User: What surface does this minibinder cover on its target, a DUF306 domain-containing protein from Alphaproteobacteria?

Target: MQATRGSIQFLGRLSGAGELACDGEPMGHATFEIDGFRARTGEVVGSGEIRMTPAELDRAFGRTNLTLTTDEGRVLAVRFSGKRHNASENAAHADITGDLPAAKHWRR

Starting binder: NPEEEKFLKEFEKLVEFFRDAANDIPLEETKEEILRIIEEYERQFRKARTAREMEQVIDNMKAEVMRIIGKYYRSQ

Folding the sequences together gives this model.
């Protein structure tokens, strides 16, 4: 009965572990926590954090063609964005730039 | 300049998206924080002189605002 009028809809969170690579070159083991949102247009976007050792993040940050292959076999196209707030930290912000999981795969 | 025009359009769409998202958040403190950040990035965008600078402002705003939005919804 009541129409939902939100500008975005929080779909939930995708989290886990996997391996980050750049054009097939291993960058390291990573854990991730990605929030999913549906825009008013119906588009699904993903944004969150990827955690790796600081040295691995230094190698990977700024690179294009990054993929995160999760332990469950899902392949995510990722892009680091924003700034490294602290070079000694083991986390960086990332956007998902490839095919995003359908809404039902996100955990609320 | 076509590249700059592209980033201008992208920035405008992103600001609209984030203002809409802020308006959906009932917690006044979080709403105000997001709107303040958008205003600061609008100021930075107006000062950007190259497409690279424009792109960097877009990326930084996206990272900062999405972190706050995500934190809010995870706490619900």
């Amino acid at each position: 009965m009541q129409a939902t009028r939100g500008s975005i809809q929080f779909l939930g969170r995708l989290s886990g572990a996997g391996e980050l690579a750049c054009d097939g070159e291993p960058m390291g083991h990573a854990t991730f926590e990605i929030d999913g949102f549906r825009a008013r247009t119906g588009e699904v976007v993903g944004s969150g954090e990827i955690r790796m050792t600081p040295a691995e993040l230094d190698r990977a940050f700024g690179r294009t063609n990054l993929t995160l292959t999760t332990d469950e076999g899902r392949v995510l196209a990722v892009r680091f964005s924003g700034k490294r707030h602290n070079a000694s930290e083991n986390a960086a912000h990332a956007d998902i730039t490839g095919d995003l999981p359908a809404a039902k795969h996100w955990r609320r | 300049n076509p590249e700059e025009e592209k980033f201008l359009k992208e920035f405008e769409k992103l600001v609209e998206f984030f203002r809409d998202a802020a308006n959906d958040i009932p917690l006044e403190e979080t709403k105000e924080e997001i709107l303040r950040i958008i205003e600061e990035y609008e100021r930075q965008f107006r000062k950007a002189r190259t497409a690279r600078e424009m792109e960097q402002v877009i990326d930084n705003m996206k990272a900062e605002v999405m972190r706050i939005i995500g934190k809010y919804y995870r706490s619900q």

Expert: Its first and third helices lie across a face of strands and adjoining loops, where the target's hydrophobic I8, F10 and F37 sit among polar and charged residues. All structures and outcomes here are computed by structure prediction, not measured.

User: The first trial is R67Q, in binder helix 3, where the arginine has no steady target contact. What happens?

Expert: Predicted binding is unchanged. Glutamine finds no lasting partner either, so this charge seems dispensable. The starting design remains the baseline.

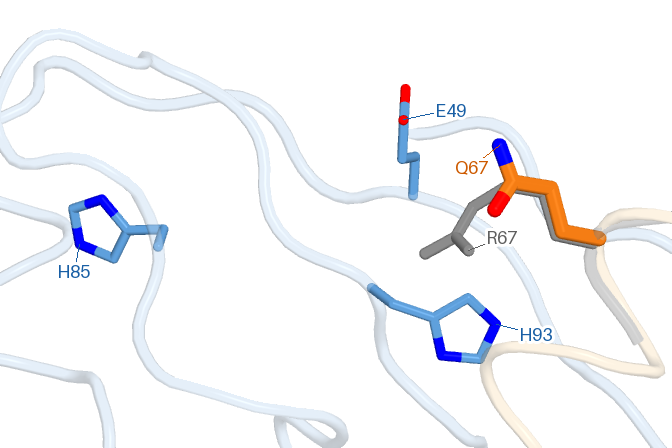
R67Q near the target's E49, H85 and H93, with the old side chain gray, the new one orange and target residues blue. The close-ups each come from a single predicted structure, whose polar contacts are dashed; only those that persist from model to model count as bonds in the text.

User: What about G70Y with R74Y? In that same helix, G70 grazes the target's D35 and F37, while R74 forms a salt bridge with D35 and rests against the like-charged R13.

Expert: The pair is predicted to be strongly deleterious, and no reliable binding arrangement emerges. Crowding where glycine sat or loss of the salt bridge could be responsible.

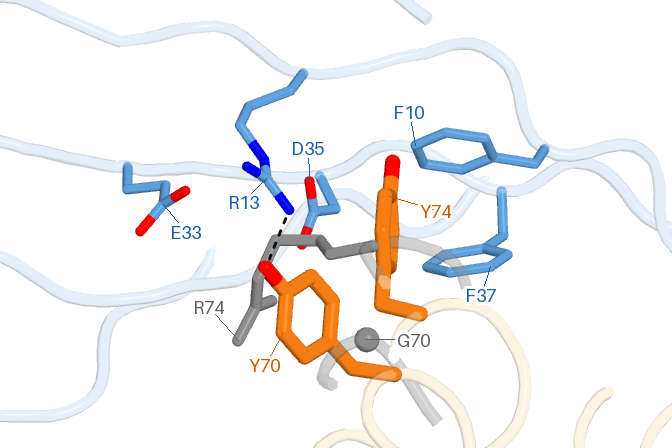
G70Y and R74Y with the target's F10, R13, D35 and F37.

User: And F17R with R67L? F17, in helix 1, lies against the target's I8 and A39; R67 has no steady partner.

Expert: Predicted binding is much weaker, and the binder's placement is uncertain. Putting a charge against a hydrophobic patch is a plausible cause, though neither replacement is tested alone.

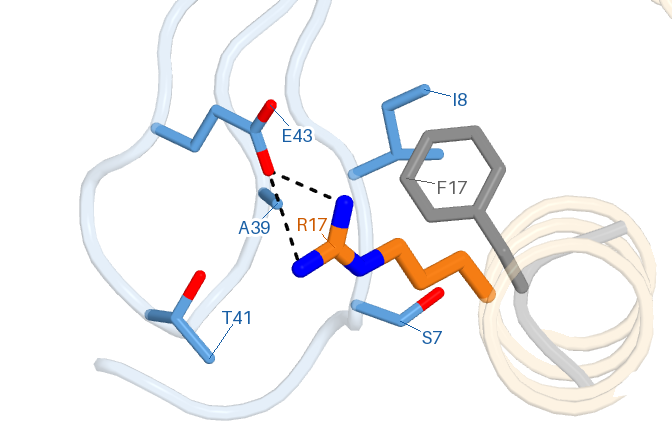
F17R with the target's I8, A39 and E43.

User: Y73 in helix 3 touches the target's F10. How does Y73N fare?

Expert: It is predicted to destabilize the complex severely, leaving no trustworthy model of the interface. Small, polar asparagine probably cannot replace the contact between aromatic rings.

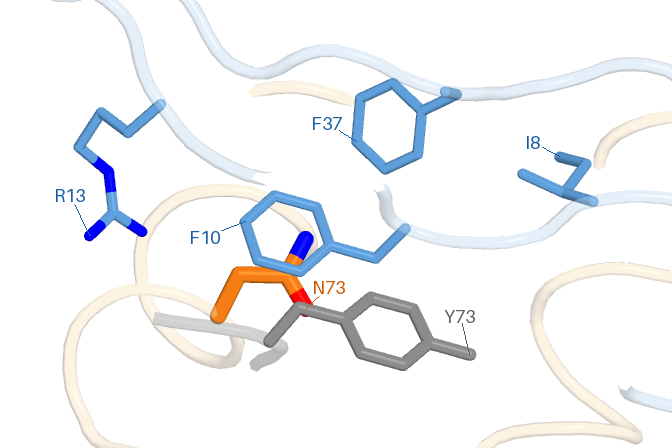
Y73N with the target's I8, F10 and F37.

User: M66, midway along helix 3, rests on the target's F37 and S47. What does M66E do?

Expert: Predicted binding is reduced. Glutamate hydrogen-bonds to the target's S47 and H93, but loses F37 and brings a negative charge near D95. The polar gains apparently do not repay the lost hydrophobic contact.

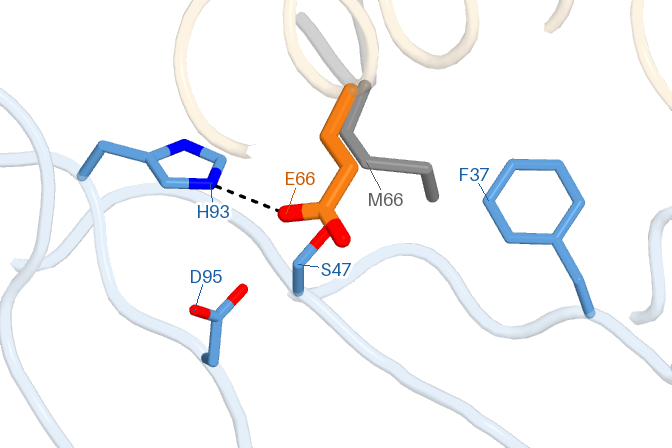
M66E with the target's F37, S47, H93 and D95.

User: Suppose A63V comes with R67K. A63, also in helix 3, touches the target's H93, and R67 has no regular contact.

Expert: Together they are predicted to be neutral. Valine keeps H93 and also reaches the target's S81, while lysine stays unengaged. There seems to be room for a slightly larger residue at 63.

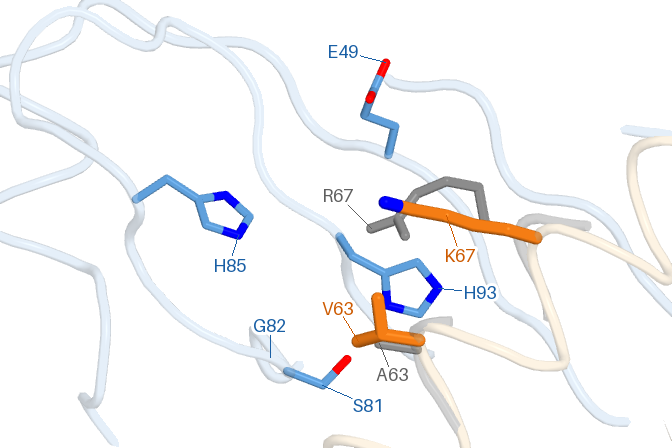
A63V and R67K with the target's E49, S81 and H93.

User: How about N60M with R74Q? N60, in helix 3, meets the target's K83, and R74 contacts D35 and R13.

Expert: Predicted binding is weaker, and the binder's position is in doubt. Glutamine cannot form the salt bridge, which may matter, but this trial cannot separate the replacements.

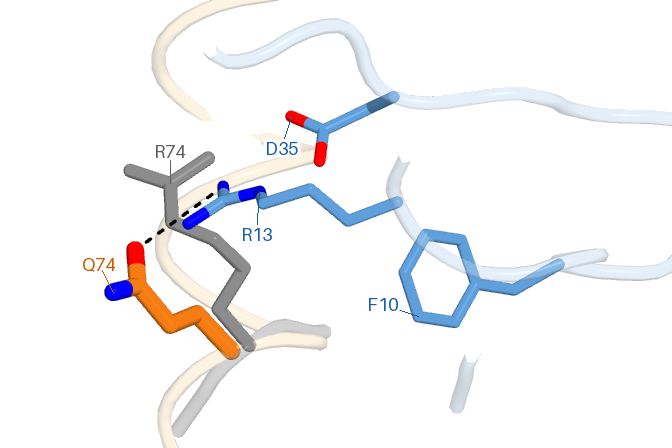
R74Q with the target's F10, R13 and D35.

User: D59, early in helix 3, forms a salt bridge with the target's R79 and touches S81. What follows from D59Y?

Expert: The replacement is predicted to be neutral. Tyrosine lies against R79 and hydrogen-bonds to it, perhaps compensating for the lost charge pair.

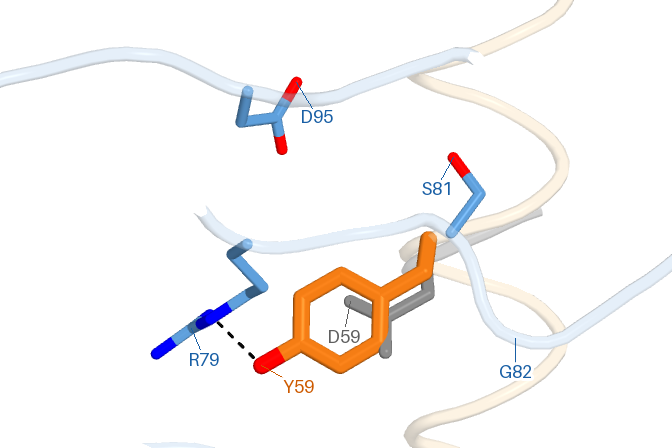
D59Y with the target's R79, S81 and D95.

User: What if M66, which covers the target's F37 and S47, is shortened by M66A?

Expert: That is predicted to be deleterious. Alanine only brushes those residues. Taken with the glutamate result, this suggests the site needs both length and hydrophobic character.

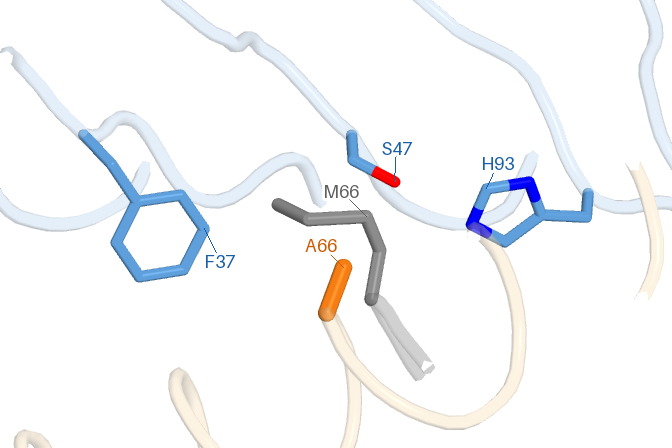
M66A with the target's F37, S47 and H93.

User: What does R74K do at the binder's contact with the target's D35 and R13?

Expert: Predicted binding is sharply reduced, with no dependable placement of the binder. Positive charge alone appears insufficient. Arginine's flat guanidinium group may matter, since it can both pair with aspartate and stack against another arginine.

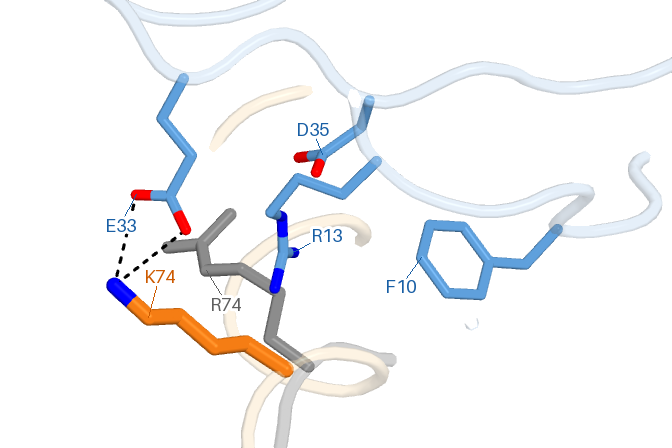
R74K with the target's R13, E33 and D35.

User: Consider R67K with Y73K. R67 lacks a steady contact, and Y73 sits against the target's F10.

Expert: These are predicted to destabilize the complex greatly, and the modelled arrangement is unreliable. Losing the aromatic ring is the likelier cause, because R67K is tolerated alongside A63V and Y73N is damaging alone.

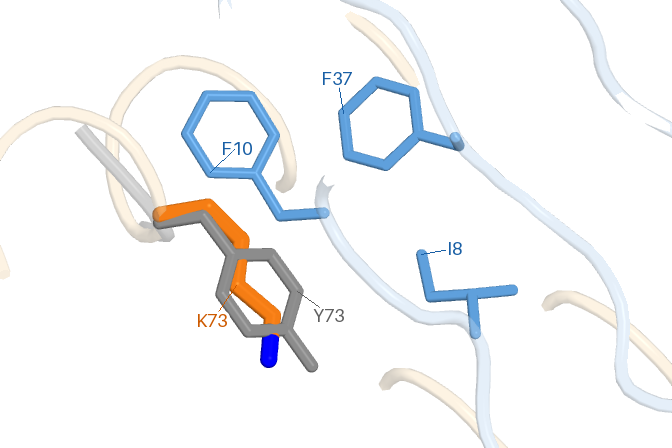
Y73K with the target's I8, F10 and F37.

User: And R74Q by itself, at the position that contacts the target's D35 and R13?

Expert: Predicted binding is weaker. Glutamine still touches R13 but loses the D35 salt bridge, and a new bridge from binder E16 to target R40 does not make up the difference. Arginine seems specifically preferred, though the contacts do not explain why lysine fares worse than glutamine.

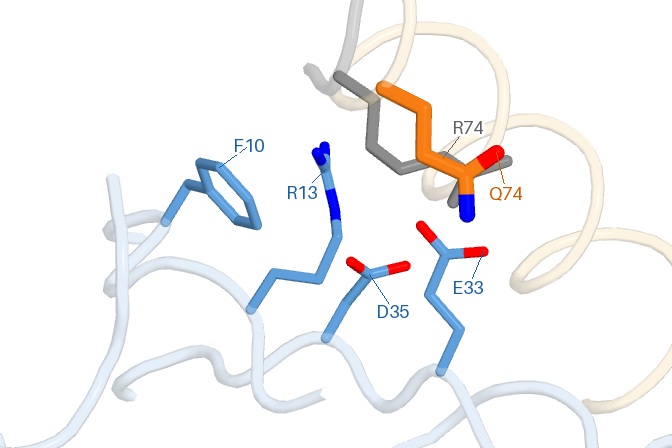
R74Q with the target's R13, E33 and D35.

User: D24, in helix 1, touches the target's G6 and hydrogen-bonds to the backbone and side chain of S7. What about D24Q?

Expert: It is predicted to be deleterious, and the binder cannot be placed with confidence. The short carboxylate probably fits this loop in a way that longer, uncharged glutamine does not.

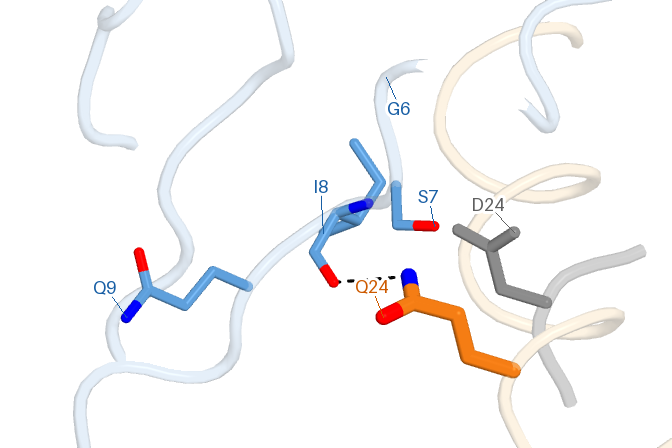
D24Q with the target's G6, S7 and I8.

User: K31, in helix 2, makes no steady contact with the target. What is the effect of K31S?

Expert: Predicted binding is greatly improved, and this becomes the baseline. Serine has no steady contact either, but binder K13 gains a salt bridge with the target's E43, and binder F17 reaches F37 and V45. Meanwhile, binder A21 loses its backbone hydrogen bond to S7. Helix 1 may settle differently, although several of these shifts also occur in neutral or deleterious trials, so the cause is uncertain.

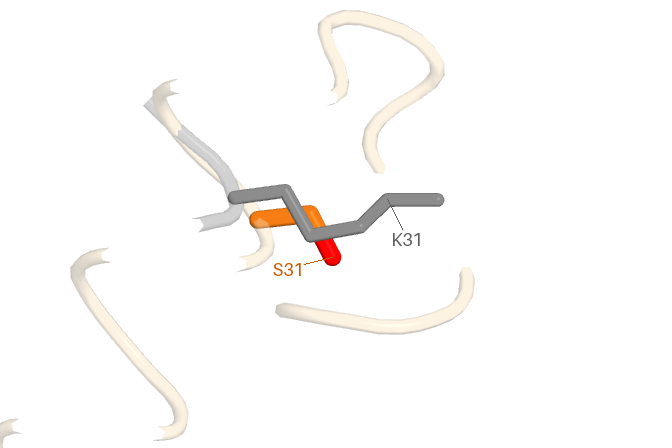
K31S, with no target residue near enough to draw.

User: On that baseline, what do A21T and Q44R do? A21, in helix 1, touches the target's I8; Q44, in helix 2, has no steady partner.

Expert: Predicted binding is far weaker. Threonine still touches I8, while arginine approaches the target's like-charged K83. The contacts just gained by K13 and F17 disappear. Either repulsion or a branched side chain nudging helix 1 could be responsible.

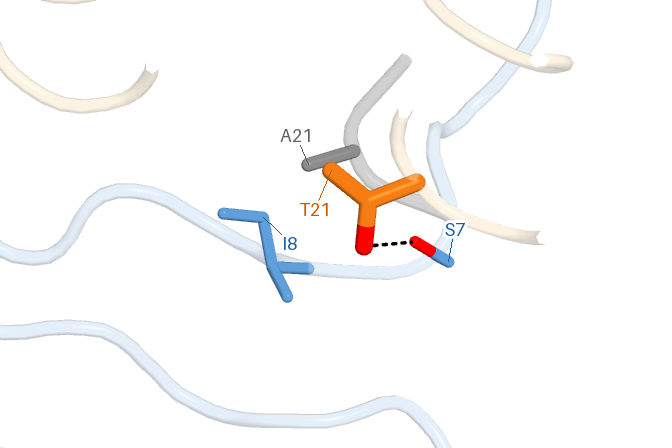
A21T with the target's S7 and I8.

User: And Q44K with E64L, in helices 2 and 3? Neither original residue has a steady target contact.

Expert: The pair is predicted to be beneficial and joins K31S in the baseline. Neither new residue engages the target, so contacts do not explain the gain. Leucine might stabilize the binder's own helix, but neither replacement can be credited separately.

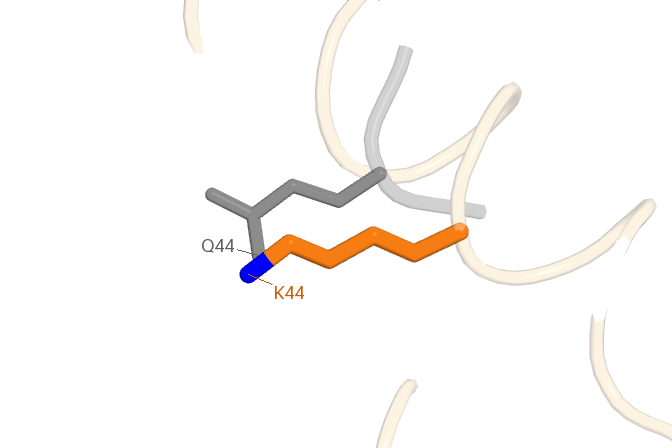
Q44K, with no target residue within drawing range.

User: Which design is best overall?

Expert: The one carrying K31S, Q44K and E64L. Its predicted binding is much stronger than the starting design's, and its interface is modelled with confidence.

Final binder: NPEEEKFLKEFEKLVEFFRDAANDIPLEETSEEILRIIEEYERKFRKARTAREMEQVIDNMKALVMRIIGKYYRSQ

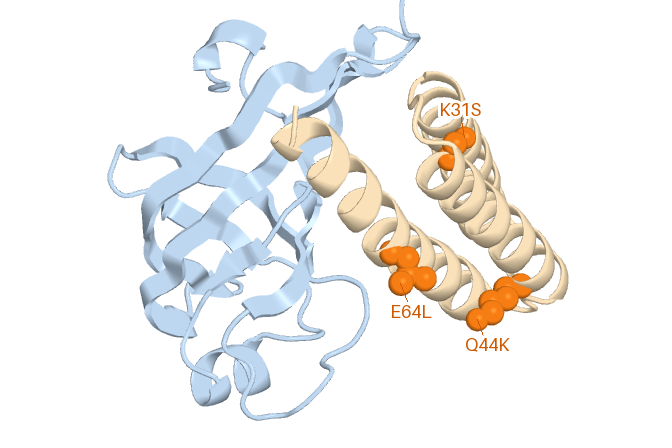
The final complex, with the target pale blue, the binder pale orange and side chains that differ from the start as orange spheres.

User: So what does this target want from a binder?

Expert: The predictions favor an aromatic residue at binder position 73 against the target's I8, F10 and F37, and a long hydrophobic one at 66 over F37 and S47. Phenylalanine at 17 probably belongs with them, though it is only replaced as part of a pair. Around this center, they favor aspartate at 24 for the target's G6 to I8 loop and arginine at 74 for D35 and R13.

Binder positions 59, 63 and 67 tolerate the replacements tried, and the predicted gains come from residues without steady target contact. The predictions argue against shrinking or charging the hydrophobic center, and against even conservative swaps at 24 and 74. More tentatively, they disfavor added bulk at 21 or 70 and arginine at 44, near the target's K83.